# Minibinder edits against a Bacillaceae helix-turn-helix transcriptional regulator

The target is a helix-turn-helix transcriptional regulator from Bacillaceae.

Target sequence: MPIKDLAVCNQIIAKEVKVYDSEKFRLIRLYSGMSQRDFAEYIGVSTATIAHIETGNRTVTPMVKSRLAEKFDLTDDFLKYVDRYRRLSQ

Starting binder sequence: SMSEAEKKRLKEIIDFMIEDLIHSFRFNAKRAKSKEEREVKEKLADILEKGGEDEVEKFAKVFYKAKIKMSSLLKKKLRDLEKAVKIWRAA

A model of the two together, with the target as the first chain:
Amino acid sequence: MPIKDLAVCNQIIAKEVKVYDSEKFRLIRLYSGMSQRDFAEYIGVSTATIAHIETGNRTVTPMVKSRLAEKFDLTDDFLKYVDRYRRLSQ
Amino acid sequence: SMSEAEKKRLKEIIDFMIEDLIHSFRFNAKRAKSKEEREVKEKLADILEKGGEDEVEKFAKVFYKAKIKMSSLLKKKLRDLEKAVKIWRAA
């Protein structure tokens, strides 16, 4: 990759960090006040799928990401909640 | 016999737990299947939003007397908040 494109790649990587990883997935559920069973019903997957994603044993598939994006916005308020959760969990 | 630093950190944790419950009830109210369920969940969020830790007892009374289904996560969040406030008041 050309040297001048390194900064563009870093910007793309930073934008990709906003994508649903296991921690953000779990925090969306906690933020919404849902059990794993209720969250599974909410997004239309099995409870086992929720549990596996949250423990890191399964990735968040494009199908799951699409369903979640239809129902939940990654708002500034949610991102501030994530930041506070991380600080207080240390 | 808590230090001032420990009391300050406990207060920060309680404030976060209160904010967490407010968000949970606002979100669950949006999903409510009935007007009664929505109104109860909005009332609960309002109690904590207006009164904070001073109104946790009132919040708990409304929560436990409600005739609507509450998720196991919401029940756990309330129990954890009650424990933290009890420790805070004893300090």

All structures and binding effects here are computed and would need experiments to confirm them.

## The target's L30 to S35 stretch and R84

The first variant changes K to S at position 77, in binder helix 4, where the lysine hydrogen bonds to the backbone of target L30. It is predicted to perform far worse than the reference, the best design so far, which here is the starting binder. No reliable binding mode emerges. Serine is probably too short to reach the backbone that lysine's long side chain finds.

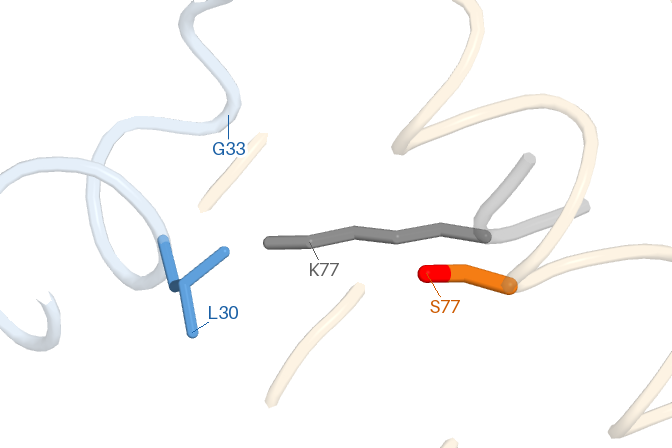
K to S at position 77 near target L30 and G33, with the old side chain gray, the new one orange and target residues blue. Only one of the repeated predictions is pictured each time, with dashes for its possible hydrogen bonds; the text follows the consensus of the predictions, so the two can differ.

The next variant combines E to R at position 19, N to F at position 28 and L to K at position 73. In the reference, E19 forms a salt bridge with target R84, N28 hydrogen bonds to the backbone of target S32, and L73 rests against target L30, G33 and M34. With these edits, predicted binding is far weaker, and the binder's placement is uncertain. A positive charge facing R84 or one on the nonpolar patch could be responsible, but the edits cannot be separated.

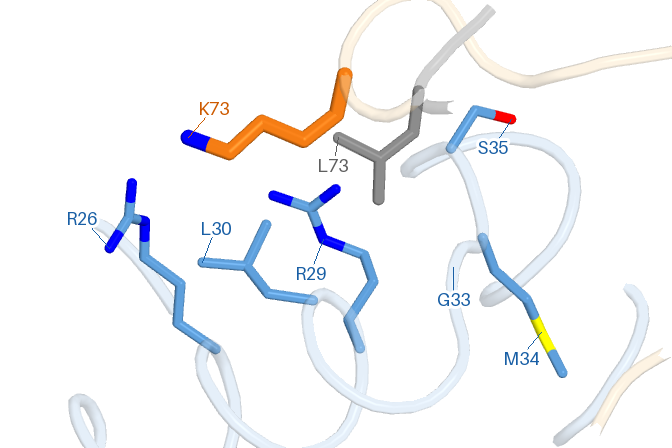
L to K at position 73, overlaid on the reference pose, with target R29, L30, G33 and M34.

Changing N to I at position 28, in helix 1, removes the amide that bonds to the target's S32 backbone. The edit has no clear effect on predicted binding, and the reference stays. Isoleucine only grazes target S32 and G33, which suggests that asparagine's hydrogen bond contributes little overall.

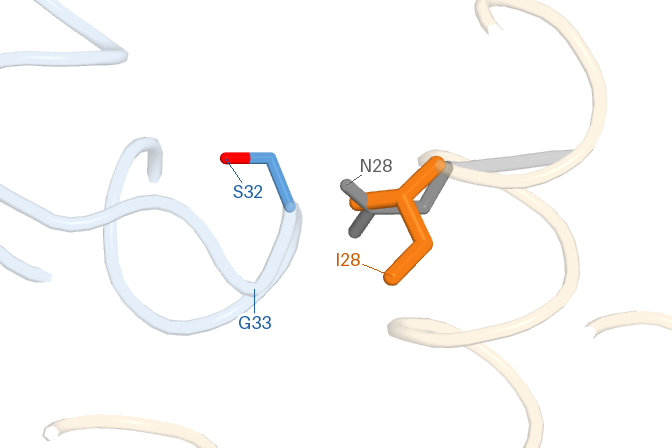
N to I at position 28 beside target S32 and G33.

One helical turn earlier comes S to N at position 24, where the serine lightly contacts target L30 through G33. For predicted binding the edit is neutral, and it is not kept. Asparagine hydrogen bonds to the target backbone at L30 and Y31 and lies against G33, while binder R9 gains packing against target L88. The contacts do not explain why these additions bring no benefit.

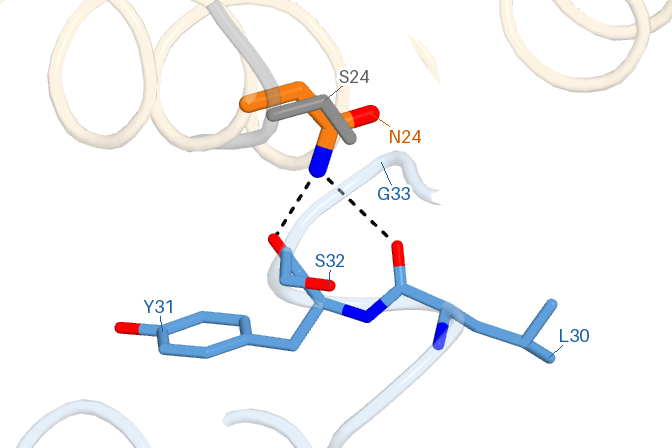
S to N at position 24 with target L30, Y31, S32 and G33.

S to L at position 71 replaces a binder loop residue that hydrogen bonds to the backbone of target G33. In the model, association seems to deteriorate sharply, and no dependable pose is found. Leucine has no hydroxyl to offer the backbone, and its bulk may crowd the target's loop.

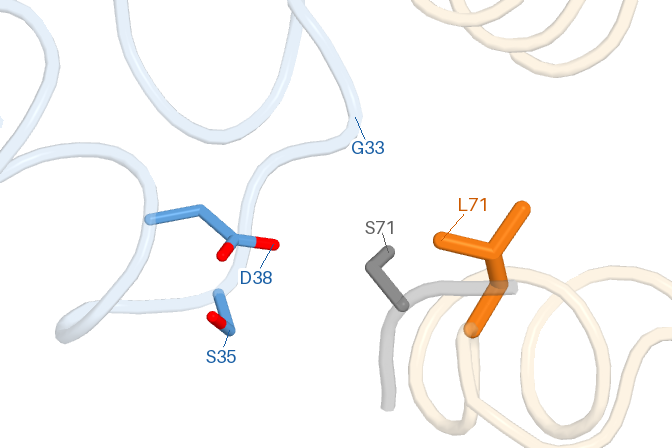
S to L at position 71 near target G33, S35 and D38.

E to W at position 19 puts a large aromatic ring in place of the helix 1 glutamate paired with target R84. This variant probably binds less strongly, according to the prediction, and its position on the target is unresolved. The ring may fit too poorly here to make up for the lost charge pair.

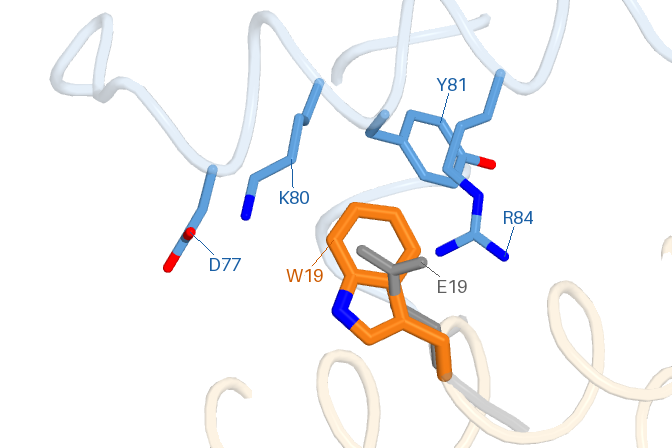
E to W at position 19 with target D77, K80, Y81 and R84.

In helix 4, L to F at position 74 enlarges a side chain that sits against target G33. The variant is predicted to perform worse than the reference and has no well-defined pose. Glycine lets a neighbor come right up to the backbone, and a rigid ring may suit that close approach less well than leucine does.

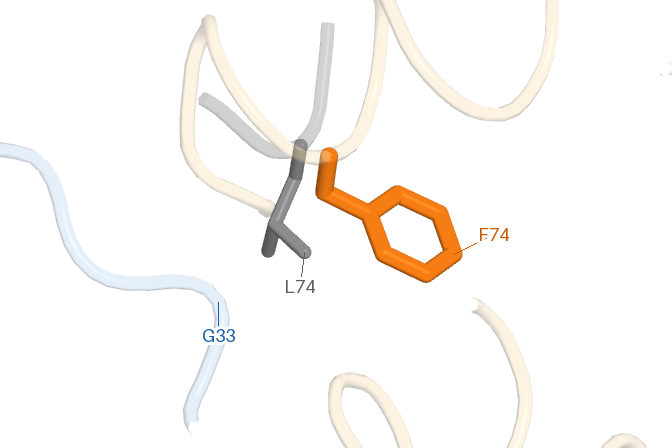
L to F at position 74 beside target G33.

## The target's Y81 to L88 face

This variant carries F to S at position 16, D to Q at position 20 and S to M at position 72. Binder F16 nestles among target Y81, R84, Y85 and L88, D20 both hydrogen bonds to Y81 and lies against it, and S72 just brushes target S35. With the edits in place, computed binding is much weaker than for the reference, with no trustworthy pose. Losing the ring at position 16 is a plausible cause, though any of the edits could contribute.

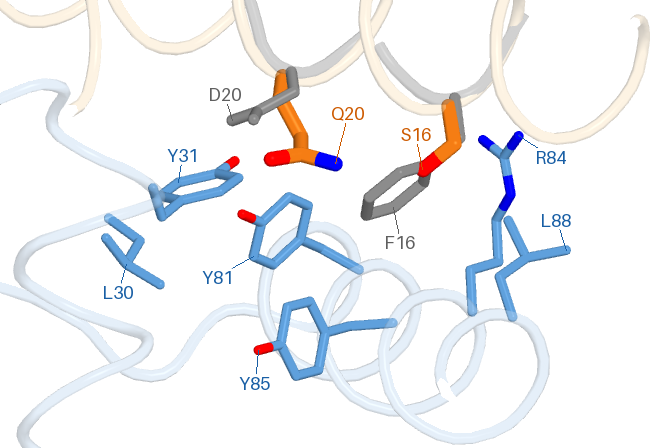
F to S at position 16 and D to Q at position 20, overlaid on the reference pose, with target Y81, R84, Y85 and L88.

R to K at position 9 keeps the positive charge on a helix 1 residue that hydrogen bonds to the backbone of target L88. It leaves predicted binding essentially unchanged and is not adopted. Lysine makes only faint contact with L88, so this bond at the edge of the interface appears dispensable.

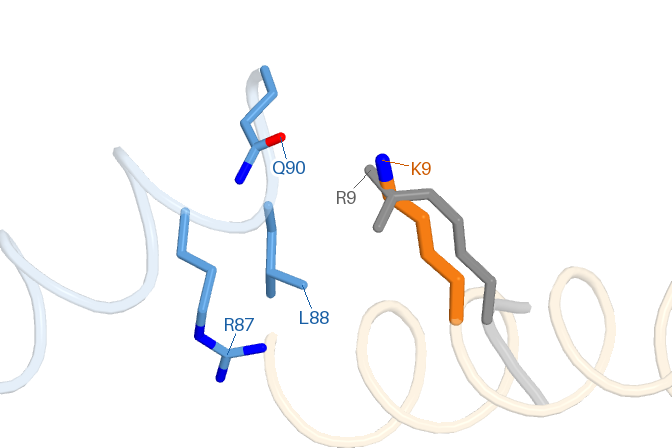
R to K at position 9 near target R87, L88 and Q90.

F to V at position 16 keeps a hydrophobic side chain where the ring meets target Y81, R84, Y85 and L88, but shrinks it. As far as predicted binding goes, the edit is strongly detrimental, and the complex cannot be modelled with confidence. Valine probably cannot span the surface formed by the target's tyrosines, leucine and arginine stem, so hydrophobicity alone seems insufficient.

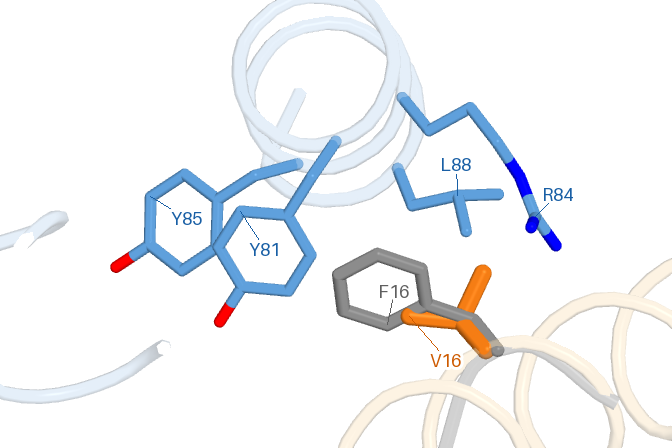
F to V at position 16, overlaid on the reference pose, with target Y81, R84, Y85 and L88.

E to K at position 19 reverses the charge on the binder's side of the salt bridge with target R84. The modelled association seems to deteriorate severely, leaving no reliable pose. Repulsion between lysine and R84 is the likely reason, and it would also fit the earlier variant carrying arginine here.

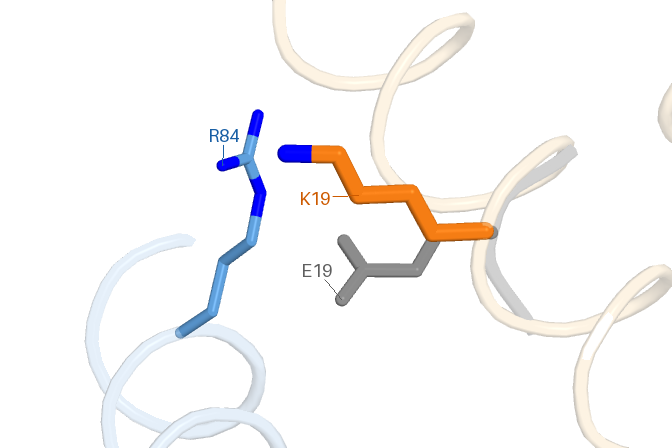
E to K at position 19 opposite target R84.

## The target's Y31 to G33 turn and its neighbors

N to G at position 28 removes the side chain that hydrogen bonds to the backbone of target S32. The prediction is that this variant probably binds more strongly, and it becomes the reference. Glycine makes no steady contact with the target, so contacts do not explain the gain. Asparagine may have fitted awkwardly enough to cancel the value of its bond.

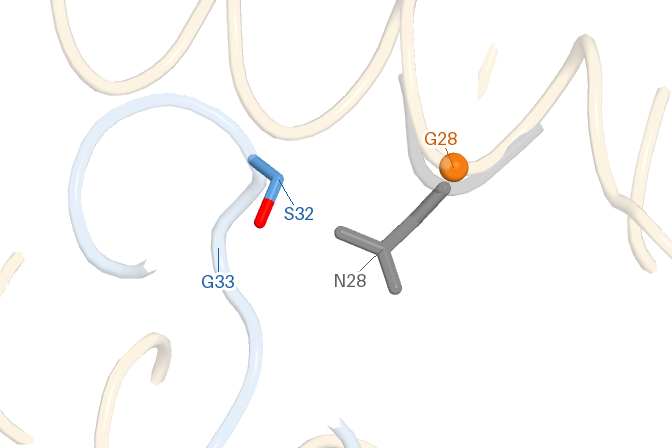
N to G at position 28 beside target S32 and G33.

On this reference, a variant combines F to D at position 16, H to F at position 23 and R to I at position 31. Binder F16 covers the target's Y81 to L88 face, H23 lies against target Y31 and hydrogen bonds to it, and R31 now only skims target M34 and Y42. The variant is predicted to perform far worse, and its pose is undetermined. Aspartate on a largely nonpolar surface is likely to be costly, but its share cannot be isolated.

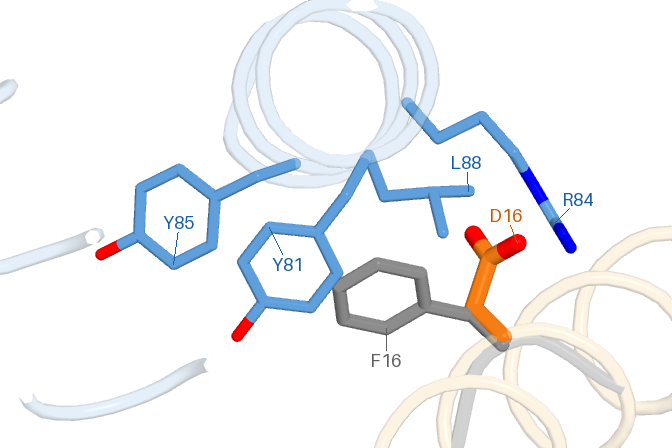
F to D at position 16, overlaid on the reference pose, with target Y81, R84, Y85 and L88.

H to F at position 23 is then tested alone, exchanging the polar ring bonded to target Y31 for a nonpolar one. Predicted binding is much weaker than for the reference, and the model offers no dependable placement. Phenylalanine cannot keep the hydrogen bond, and in this sequence its packing apparently does not compensate.

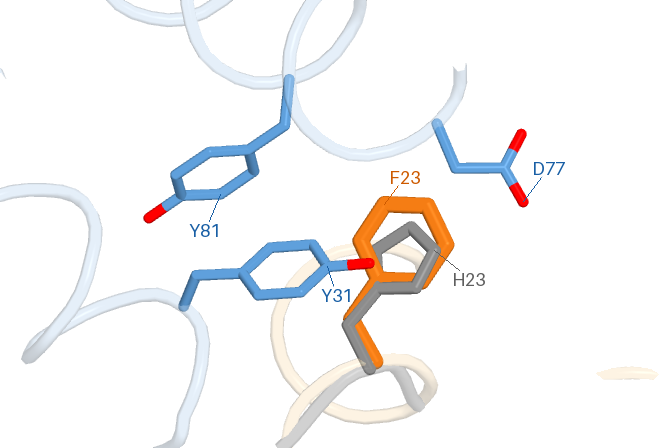
H to F at position 23 with target Y31, D77 and Y81.

D to M at position 20 replaces the helix 1 carboxylate that rests against target Y81 and hydrogen bonds to it. The edit greatly impairs predicted binding, and no clear pose results. Methionine is longer and a poor hydrogen bond partner, so the site probably calls for a short polar side chain.

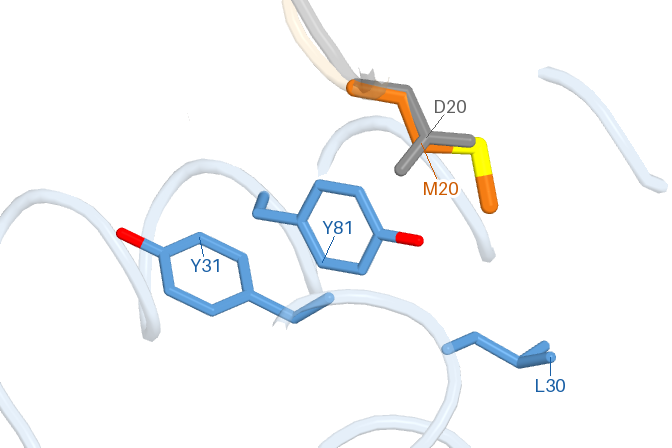
D to M at position 20, overlaid on the reference pose, with target L30, Y31 and Y81.

Another variant joins R to A at position 31, L to A at position 73 and L to F at position 74. Binder R31 has slight contact with target M34 and Y42, L73 covers target L30, G33 and M34, and L74 adjoins G33. For predicted binding the combination is highly detrimental, and the binder is not reliably placed. The edit at position 74 was already unfavorable alone in the starting binder, and alanine at 73 may strip away further nonpolar contact.

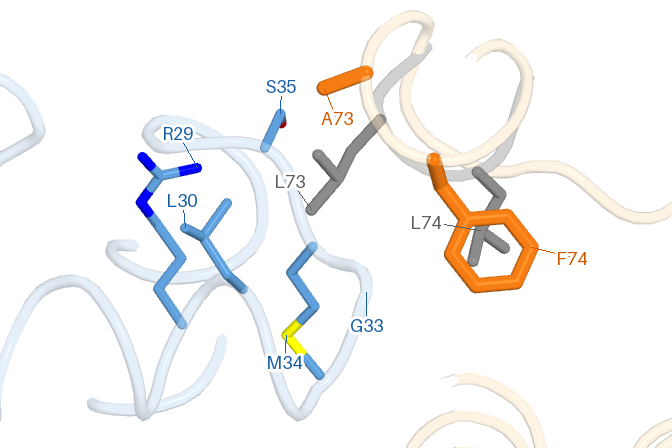
L to A at position 73 and L to F at position 74 with target L30, G33 and M34.

G to Q at position 28 adds a long polar side chain where glycine has no lasting target contact. The modelled association seems to improve, and this variant becomes the reference. Glutamine hydrogen bonds to the target backbone at S32 and G33. Binder S24 also gains a bond to the target's L30 backbone and binder R31 one to target Y42, while binder F27 loses its packing against target M34. Glutamine's extra length may let it reach the turn more comfortably than asparagine did, and it favors a helix more than glycine does.

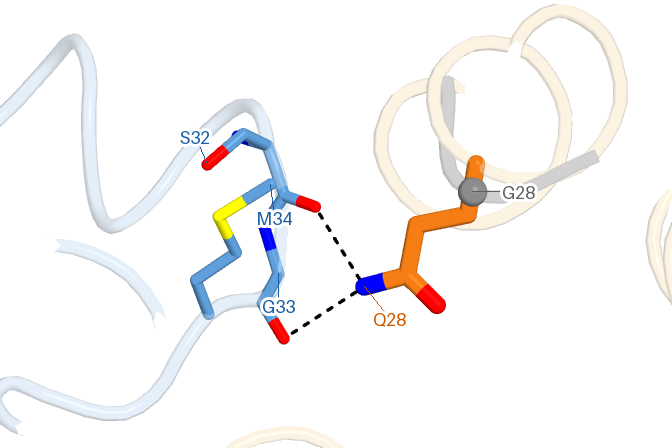
G to Q at position 28 with target S32, G33 and M34.

## The target surface from Y31 to R84

This variant combines E to L at position 19, H to F at position 23 and A to S at position 84. Binder E19 pairs with target R84, H23 contacts and hydrogen bonds to target Y31, and binder A84, in helix 4, has no steady target contact. By the prediction, the variant probably binds more strongly, and all its edits pass into the reference.

L19 now lies against target R84, F23 meets target Y31, D77 and Y81, and binder S84 still makes no steady contact. Neighboring L19 and F23 may form a nonpolar patch that repays the lost polar bonds, though no single edit can be credited. The same edit at position 23 fared very poorly alone in the G28 design, so its effect appears to depend on the accompanying edits, on Q28, or on both.

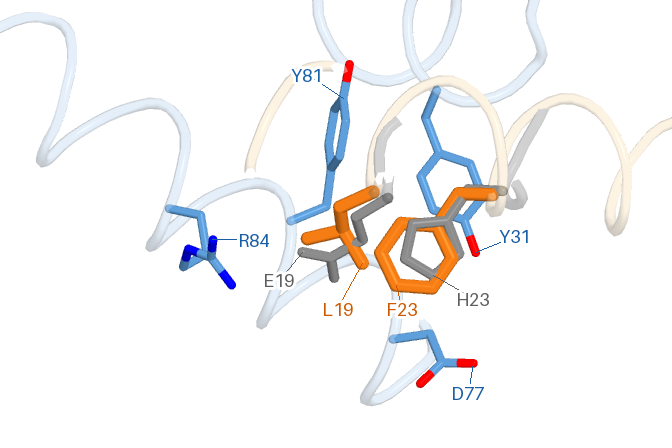
H to F at position 23 and E to L at position 19 with target Y31, D77, Y81 and R84.

D to W at position 15 alters a helix 1 residue with no consistent target contact. The variant is predicted to perform far worse than the reference and lacks a reliable pose. No lost contact explains this, although the bulky ring or the missing negative charge could matter near target R84.

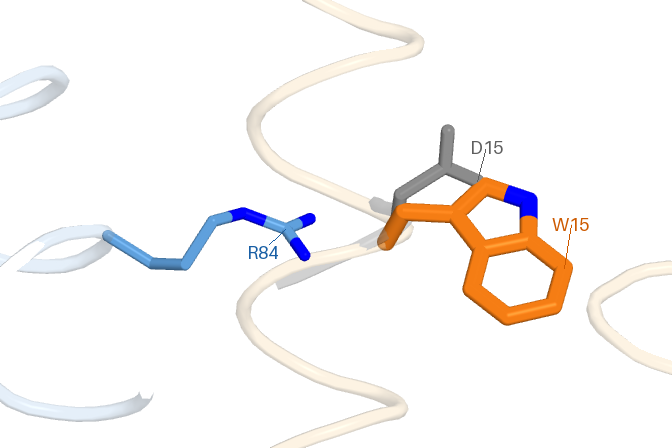
D to W at position 15, overlaid on the reference pose, near target R84.

## What the target favors

The best design overall has L19, F23, Q28 and S84. It is predicted to bind far better than the starting binder, and its interface is modelled with confidence.

Final binder sequence: SMSEAEKKRLKEIIDFMILDLIFSFRFQAKRAKSKEEREVKEKLADILEKGGEDEVEKFAKVFYKAKIKMSSLLKKKLRDLEKSVKIWRAA

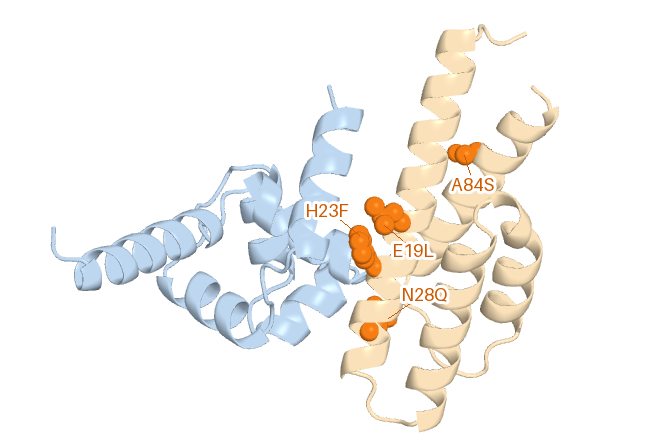
The final complex, with the target pale blue, the binder pale orange and side chains that differ from the start as orange spheres.

On the target's Y81 to L88 face, the predictions favor a large aromatic ring at binder position 16 and a short hydrogen bonding group, D20, against target Y81. Position 19 works with glutamate or, in the final combination, leucine. Position 23 favors histidine in the G28 design, while phenylalanine is supported only together with L19, Q28 and S84. Position 9 accepts arginine or lysine.

Around the target's L30 to G33 turn, the predictions favor polar side chains that reach exposed backbone: binder S24, Q28, S71 and K77. They also favor leaving leucines 73 and 74 against this turn. Binder F27, which is never edited, contacts target Y31, S32 and F72.

The predictions argue against a small side chain at binder position 16, positive charge at 19, tryptophan at 15 or 19, methionine at 20, leucine at 71, phenylalanine at 74 and serine at 77. An added hydrogen bond does not by itself raise predicted binding, and an edit that is unfavorable alone can still belong to a favorable combination.